Scientist: The target is the type II toxin-antitoxin system HicB family antitoxin from Blautia obeum: MNYCIMMKYSAKENCYIVTVPDLPGCMADGKSPNEAYENVKNVIQEWIDTAMAAGRTIPEPSFGQDNF

The starting nanobody, numbered sequentially like the target: DVQLQASGGGSVQAGGSLRLSCVASQNISNAFLLGWYRQVPGSQRERVALIQFKRIYYAGSVEGRFTISRDNAKNSIYLQMNNLKPEDSAVYYCRAVTEDDYWGQGTQVTVSS

A model of the two together, with the target as the first chain:
Amino acid sequence: MNYCIMMKYSAKENCYIVTVPDLPGCMADGKSPNEAYENVKNVIQEWIDTAMAAGRTIPEPSFGQDNF
Amino acid sequence: DVQLQASGGGSVQAGGSLRLSCVASQNISNAFLLGWYRQVPGSQRERVALIQFKRIYYAGSVEGRFTISRDNAKNSIYLQMNNLKPEDSAVYYCRAVTEDDYWGQGTQVTVSS
Repeated sequence: MNYCIMMKYSAKENCYIVTVPDLPGCMADGKSPNEAYENVKNVIQEWIDTAMAAGRTIPEPSFGQDNF
Repeated sequence: DVQLQASGGGSVQAGGSLRLSCVASQNISNAFLLGWYRQVPGSQRERVALIQFKRIYYAGSVEGRFTISRDNAKNSIYLQMNNLKPEDSAVYYCRAVTEDDYWGQGTQVTVSS
């Protein structure tokens, strides 16, 4: 699981929201950065499982894979 | 290609109820994300209620008042909105993410005090 995640704080919702640019519709949130991160890991696995069950191509990690 | 048709908006007095419907042109049972967003002029579109696999999200401002549901046999998503408040007034958009990201045309909800 080497997908880039994007996390931001939402003042309106008072929570951290995480999205996964390479996996459309893959998102989670949490009251803390750790909670949001743990939640998105579970959502990523379920996204992959759903895509495989539907015979869909699973995107390889490409976003945010630049060398630092 | 999935087309989404939203309906059920209208005008209602505060405390009233409305039920939004969104019908997809093809099967959405394997969607990665389904749900409703809303937007008032001058603001960004915000999450209202989402179904993501077995998970359901509600914005805090609507929790306990709104209920999202789906009917896979009818390729439909619903939003039951109870105890409506003026701050719920917005254009409501349904969304489905399958192989691509699809949005409905929007349906106006107007709640008067």

Colleague: All the structures and binding effects we discuss come from computational prediction, not from laboratory measurement.

Scientist: The first step combines L33T in CDR1 and T98N in CDR3. Which way do you predict affinity shifts?

Colleague: Downward; it likely drops. The binder's L33 rests against G25 in a target loop, and threonine replaces that packing with a hydrogen bond to the glycine's backbone. Binder position 98 only grazes the target before and after. This step alone can't separate the mutations, and we keep the starting design.

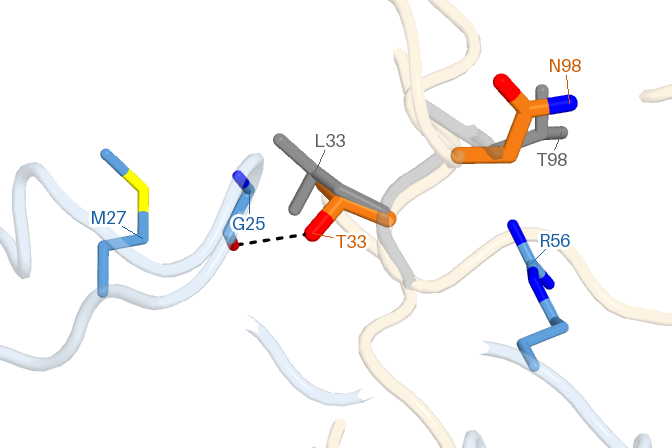
L33T and T98N near target G25, M27 and R56, with old side chains gray, new ones orange and target residues blue. Each close-up shows one of several predicted models, with close polar atoms joined by dashes; the text counts only contacts that most of the models share.

Scientist: Would you expect T98N alone to loosen the binder's hold?

Colleague: No, the predicted hold is about the same. Threonine skims target R56, while asparagine skims both R56 and target P24. Neither small polar side chain appears to contribute much, which casts suspicion on L33T in the previous step. T98 stays.

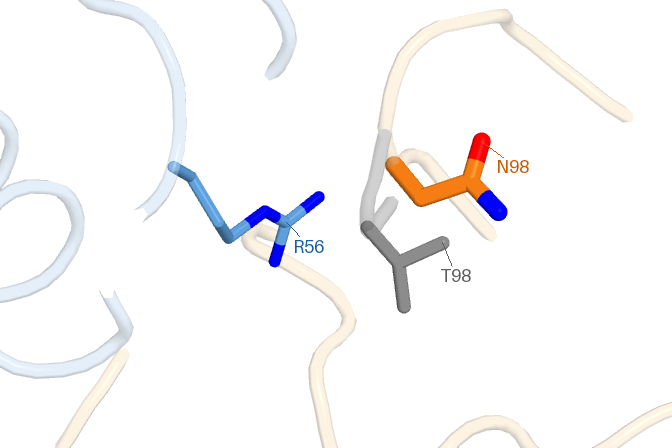
T98N beside target R56.

Scientist: Suppose Q52D and R55V were present in CDR2. Would the prediction be a poorer binder?

Colleague: Yes, a far poorer one, with no reliable placement on the target. The binder's Q52 hydrogen-bonds to the backbone of target G25 and M27 and lies against target M27 and V43. Its R55 also touches V43 and forms a salt bridge with target E46. Aspartate is shorter than glutamine and can't donate those hydrogen bonds, while valine has no charge. Either change could be responsible, and both are dropped.

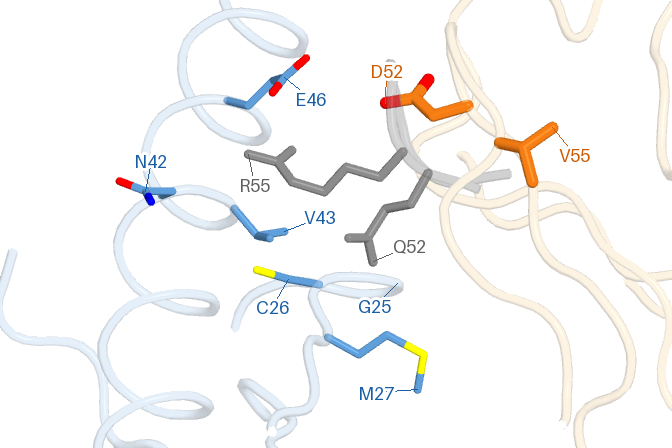
Q52D and R55V laid onto the earlier design's pose, near target G25, M27, V43 and E46.

Scientist: Predict the direction in which L33T by itself shifts affinity.

Colleague: Downward; affinity likely falls. Leucine sat against target G25, but with threonine the binding arrangement becomes uncertain, so there are no new contacts to trust. Perhaps this version of the binder relies on leucine's hydrophobic bulk there. The starting design remains the running best.

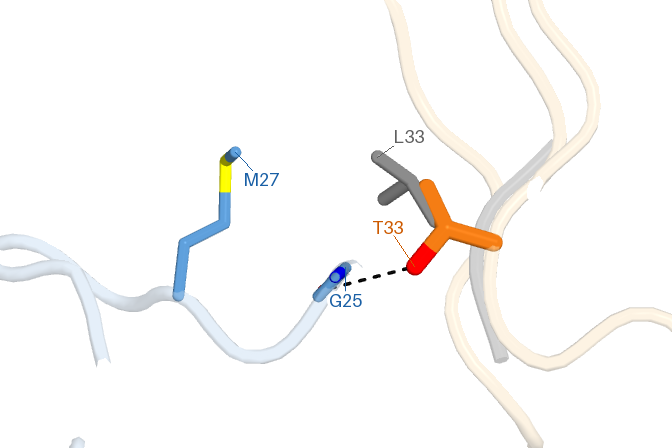
L33T near target G25 and M27.

Scientist: Would you expect R55S in CDR2 with E99D in CDR3 to loosen the hold?

Colleague: No, the modelled hold is essentially unchanged. Serine gives up arginine's contacts with target V43 and E46, and the shorter aspartate hardly reaches target R56, which glutamate lay against. Hydrogen bonds from binder N30 to target R56 and from binder Q52 to target G25 also vanish. The contacts don't explain why this costs so little, but the R55 salt bridge seems dispensable here. Neither mutation is kept.

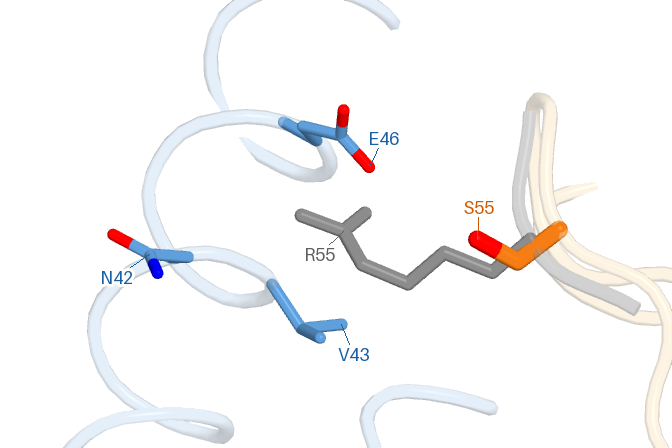
R55S near target N42, V43 and E46.

Scientist: Suppose we had N30R in CDR1 together with R55G. Would you predict a poorer binder?

Colleague: Yes, a poorer one. Binder position 30 still touches target A54 but loses its backbone hydrogen bond to target R56, and glycine at 55 makes no lasting contact. Similar losses were tolerated in the previous step, so the cause might be glycine's flexibility or the new positive charge near R56. The running best stands.

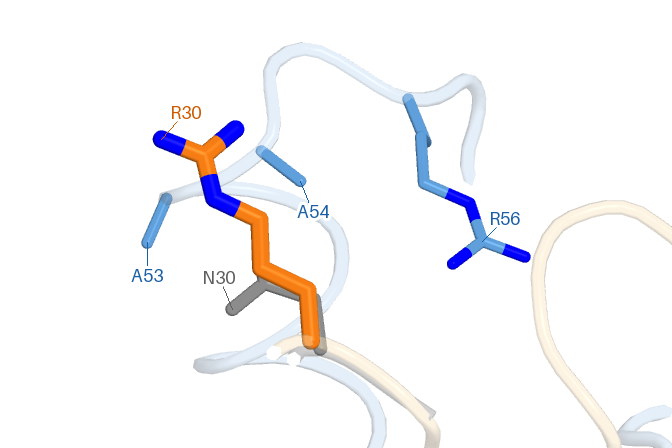
N30R near target A53, A54 and R56.

Scientist: Which way do you predict F32T in CDR1 and F53S in CDR2 shift affinity?

Colleague: Upward; it likely rises. Both phenylalanines lie on a target helix, F32 against W47, T50 and A51, and F53 against V43, E46, W47 and T50. The binder's new T32 preserves that position's helix packing and hydrogen-bonds to target W47 and R56, while its S53 hydrogen-bonds to target T50. Elsewhere, binder L50 meets target M27 and the backbone of binder T98 bonds to R56, although binder Q52 and V97 lose contacts with target G25.

Smaller polar side chains may let the binder settle more comfortably against the helix. The credit belongs to the pair, and both enter the running best.

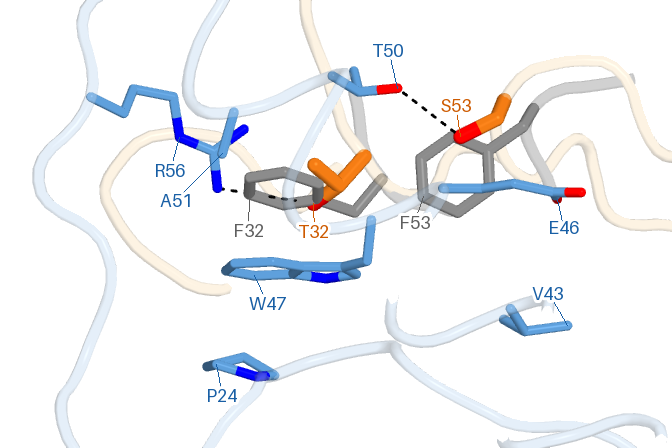
F32T and F53S near target V43, E46, W47, T50, A51 and R56.

Scientist: On that new design, would you expect E99D to loosen the hold?

Colleague: No, it's predicted to stay about level. The binder's glutamate leans on target R56, whereas aspartate forms a salt bridge with it. Both are negative, and an exposed ion pair may gain little over interacting with water. We retain E99.

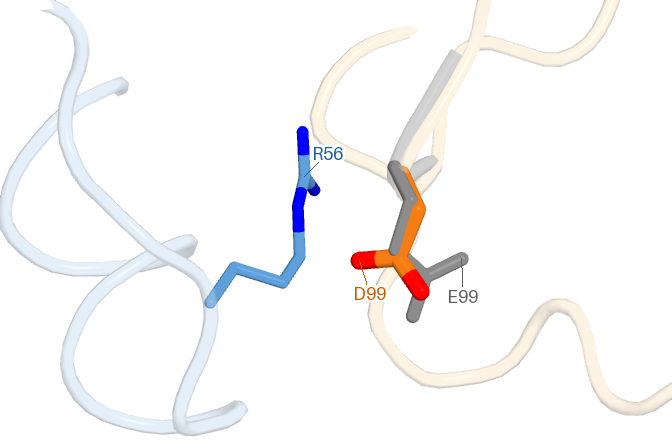
E99D beside target R56.

Scientist: Suppose L33T were added now. Would the modelled binder be poorer?

Colleague: No, a better one. Threonine both packs against target G25, as leucine did, and hydrogen-bonds to its backbone. Binder Y57 gains contact with target M27 and D29. That comes despite binder R47 losing its salt bridges to target E13 and D29, and binder R38 approaching the similarly charged target K12.

This mutation was unfavorable in the starting design, so the smaller residues at 32 and 53 presumably let threonine sit differently. L33T joins the running best.

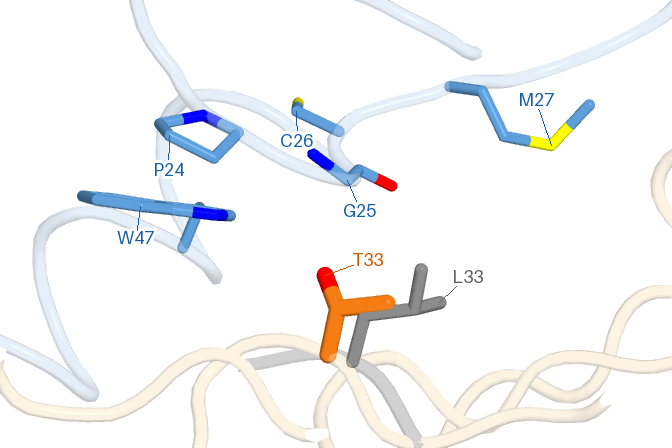
L33T near target P24, G25, M27 and W47.

Scientist: Predict how V97F in CDR3 shifts affinity.

Colleague: Sharply downward, by the prediction. Valine sits against target P24, and phenylalanine touches target W47 as well. Binder S53 gains hydrogen bonds to the target helix, but binder E99 comes off target R56 and binder D101 comes off P24. The larger ring may push the rest of CDR3 out of place. Valine stays.

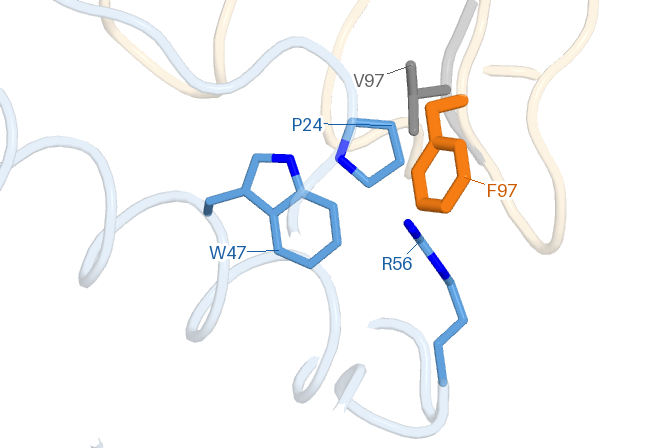
V97F near target P24, W47 and R56.

Scientist: Would you expect L50V in CDR2 to loosen the hold?

Colleague: Yes, the predicted hold is much looser, and no dependable complex emerges. The binder's leucine lies against M27 on a target strand, a natural hydrophobic pairing. Valine is shorter and branches closer to the backbone, so it may fail to reach the methionine or to support its own neighbors. We keep leucine.

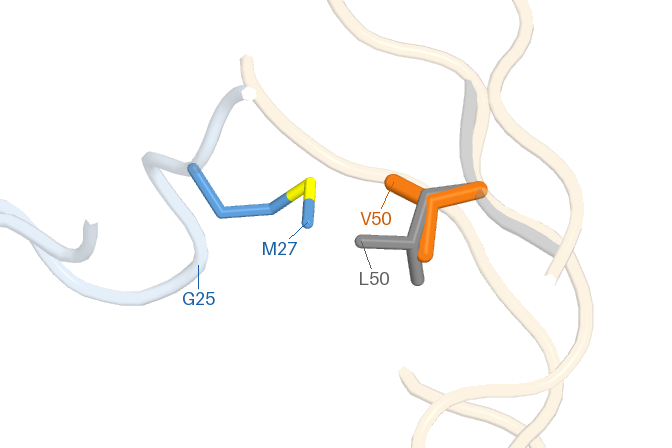
L50V laid onto the earlier design's pose, near target G25 and M27.

Scientist: Suppose A59G in CDR2 and R95Y in CDR3 were present. Would you predict a poorer binder?

Colleague: Yes, a poorer one. Binder position 59 only brushes target E13 either way. Arginine at 95 skims target P24 and G25, while tyrosine packs on G25 and hydrogen-bonds to its backbone. Meanwhile binder E99 loses target R56. The added contacts bring no net benefit, and I can't assign the decline to either mutation. Neither goes forward.

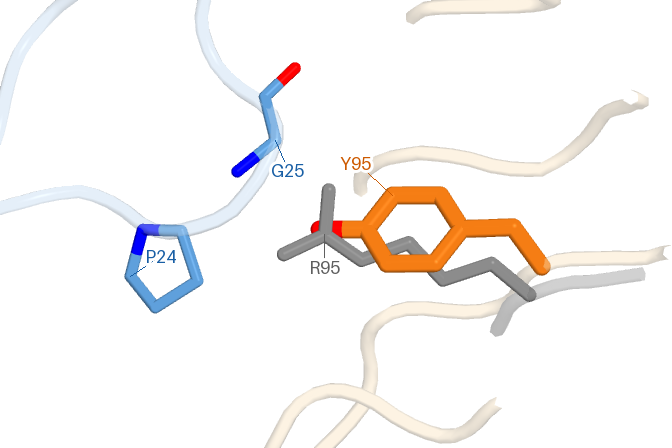
R95Y near target P24 and G25.

Scientist: In which direction do you predict R95I moves affinity?

Colleague: Downward; it likely drops a long way. Isoleucine makes no consistent contact with the target, and binder D101 loses target P24. Arginine's own contact was faint, so its length or charge may matter through shaping CDR3. R95 is retained.

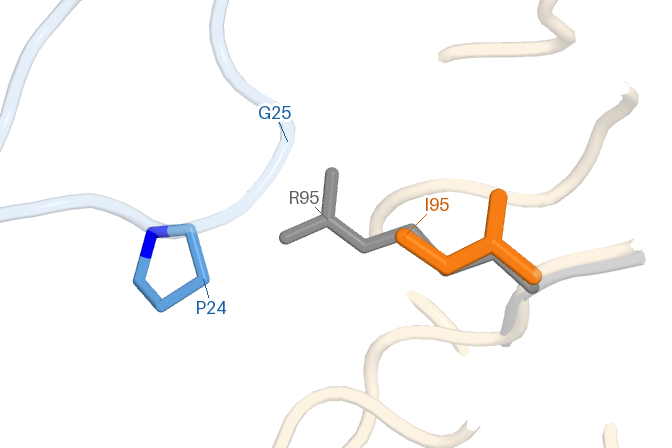
R95I near target P24 and G25.

Scientist: Would you expect D101I, also in CDR3, to loosen the hold?

Colleague: Yes, it's predicted to loosen greatly. Isoleucine touches target P24 just as aspartate does. Binder T32 loses its hydrogen bond to target R56, while binder R47 regains its salt bridge with target D29. These changes don't account for so large a fall; the aspartate may help organize its own loop. It stays.

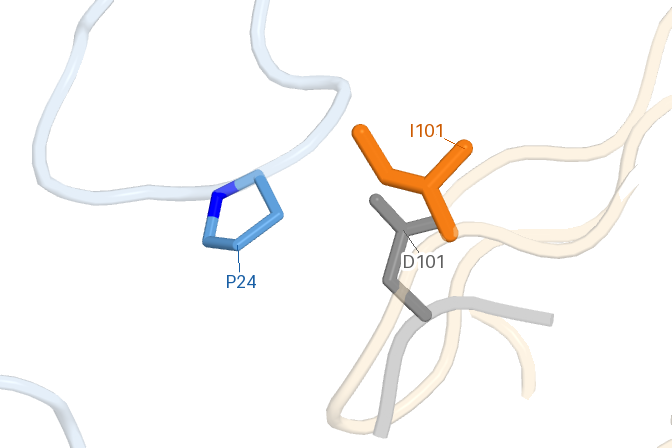
D101I beside target P24.

Scientist: Suppose T33D in CDR1 came with E99S in CDR3. Would the computed binder be poorer?

Colleague: Yes, much poorer. Aspartate still touches target G25 but trades threonine's backbone hydrogen bond for one to target W47. Serine scarcely reaches target R56, and binder D101 leaves target P24. Burying a charge at 33 could be costly, as could removing the negative charge near R56. Both mutations are set aside.

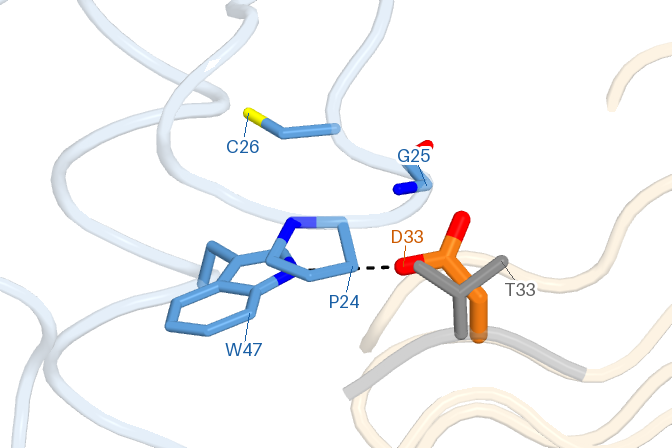
T33D near target P24, G25 and W47.

Scientist: Predict the shift in affinity from A31S and T32Y in CDR1.

Colleague: Downward; a large drop is likely, and the binder finds no convincing position. Its A31 only grazed target T50 and R56, but its T32 nestled against target W47, T50 and A51 and hydrogen-bonded to W47 and R56. A bulky ring may crowd that spot, consistent with the earlier gain when both phenylalanines went, though A31S could contribute. The running best is unchanged.

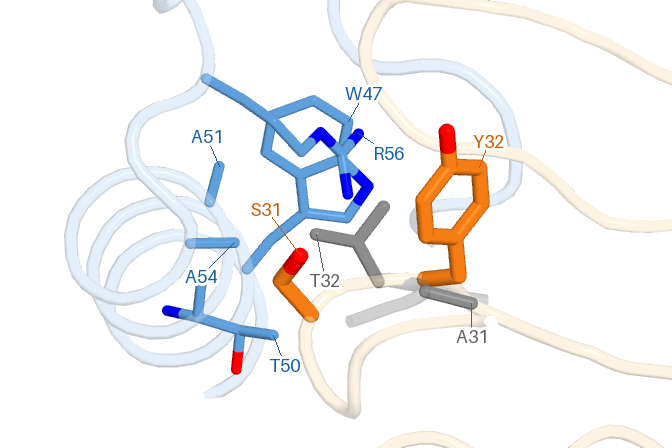
A31S and T32Y laid onto the earlier design's pose, near target W47, T50, A51 and R56.

Scientist: Would you expect R95L in CDR3 to loosen the hold?

Colleague: Yes, severely, in the prediction. Leucine loses arginine's light touch on target P24 and G25, and binder T32 loses its hydrogen bond to target R56. As with isoleucine, a shorter, uncharged side chain seems unable to fill arginine's role, which may be largely structural. We keep R95.

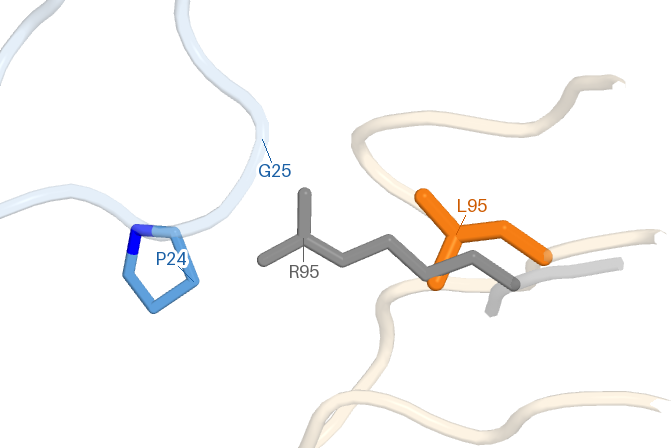
R95L near target P24 and G25.

Scientist: Suppose CDR3 carried V97W and E99W. Would you predict a poorer binder?

Colleague: Yes, a far poorer one. Tryptophan at 97 extends valine's contact with target P24 to target G25, and tryptophan at 99 lies on target R56 without glutamate's complementary charge. Some contacts appear elsewhere, but binder D101 loses P24 and binder Y57 loses target M27. The result echoes V97F and suggests crowding, though either tryptophan could be the cause. Neither is adopted.

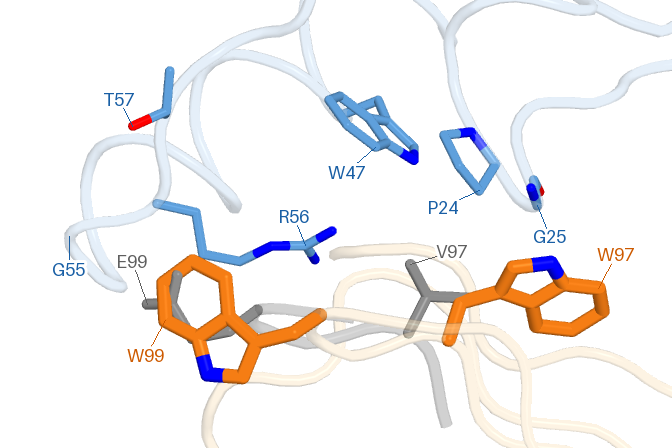
V97W and E99W near target P24, G25, W47 and R56.

Scientist: Which way do you predict Y57S in CDR2 shifts affinity?

Colleague: Upward; it likely rises. Tyrosine lay against target M27 and D29, whereas serine has no persistent contact. Binder R47 recovers its salt bridge with D29, although binder T32 loses its hydrogen bond to target R56 and binder R55 packs less against target E46. Removing the ring may give R47 room along that strand. The bridge also returned in some unfavorable variants, so it can't be the whole explanation. Y57S is carried forward.

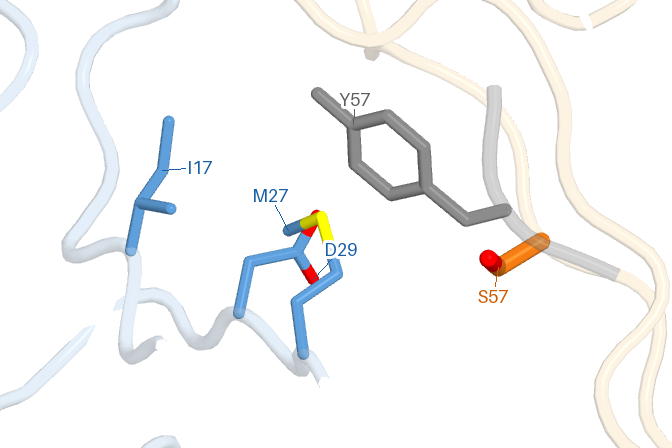
Y57S near target I17, M27 and D29.

Scientist: Which design comes out best overall?

Colleague: The one carrying F32T, L33T, F53S and Y57S. It is predicted to bind far better than the starting design, with a confidently modelled interface: DVQLQASGGGSVQAGGSLRLSCVASQNISNATTLGWYRQVPGSQRERVALIQSKRISYAGSVEGRFTISRDNAKNSIYLQMNNLKPEDSAVYYCRAVTEDDYWGQGTQVTVSS

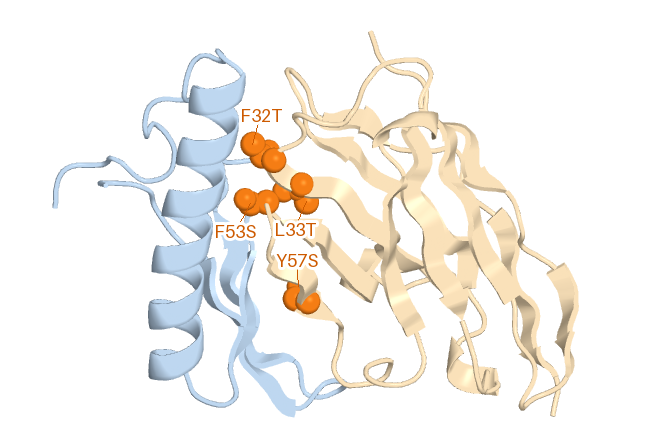
The whole final complex, with the target pale blue, the binder pale orange and side chains that differ from the start as orange spheres.

Scientist: So what does this target want from a binder?

Colleague: The predictions favor small polar side chains facing its helix and the G25 loop. Binder T32 fits against target W47, T50 and A51 and hydrogen-bonds to W47, while binder T33 bonds to the backbone of target G25. Threonine at 33 helps only once positions 32 and 53 are threonine and serine. Serine also suits binder position 57.

At target M27, they favor binder L50 for hydrophobic packing, with Q52 bonding to the target backbone. Around target P24, they favor the binder's compact V97 and its charged R95 and D101, whose importance exceeds their visible contacts. Target R56 takes backbone hydrogen bonds from binder N30 and T98 and accepts either acidic residue at 99.

The binder's framework adds salt bridges from its E46 to target K12 and its R47 to target D29, and its G60 and S61 hydrogen-bond to target E13. Binder R55 pairs with target E46 but may be replaceable.

The predictions discourage shortening L50, putting aliphatic residues at 95 or 101, and placing a large ring at 97 or, less certainly, at 32. On this surface, they tend to reward a close fit over added bulk.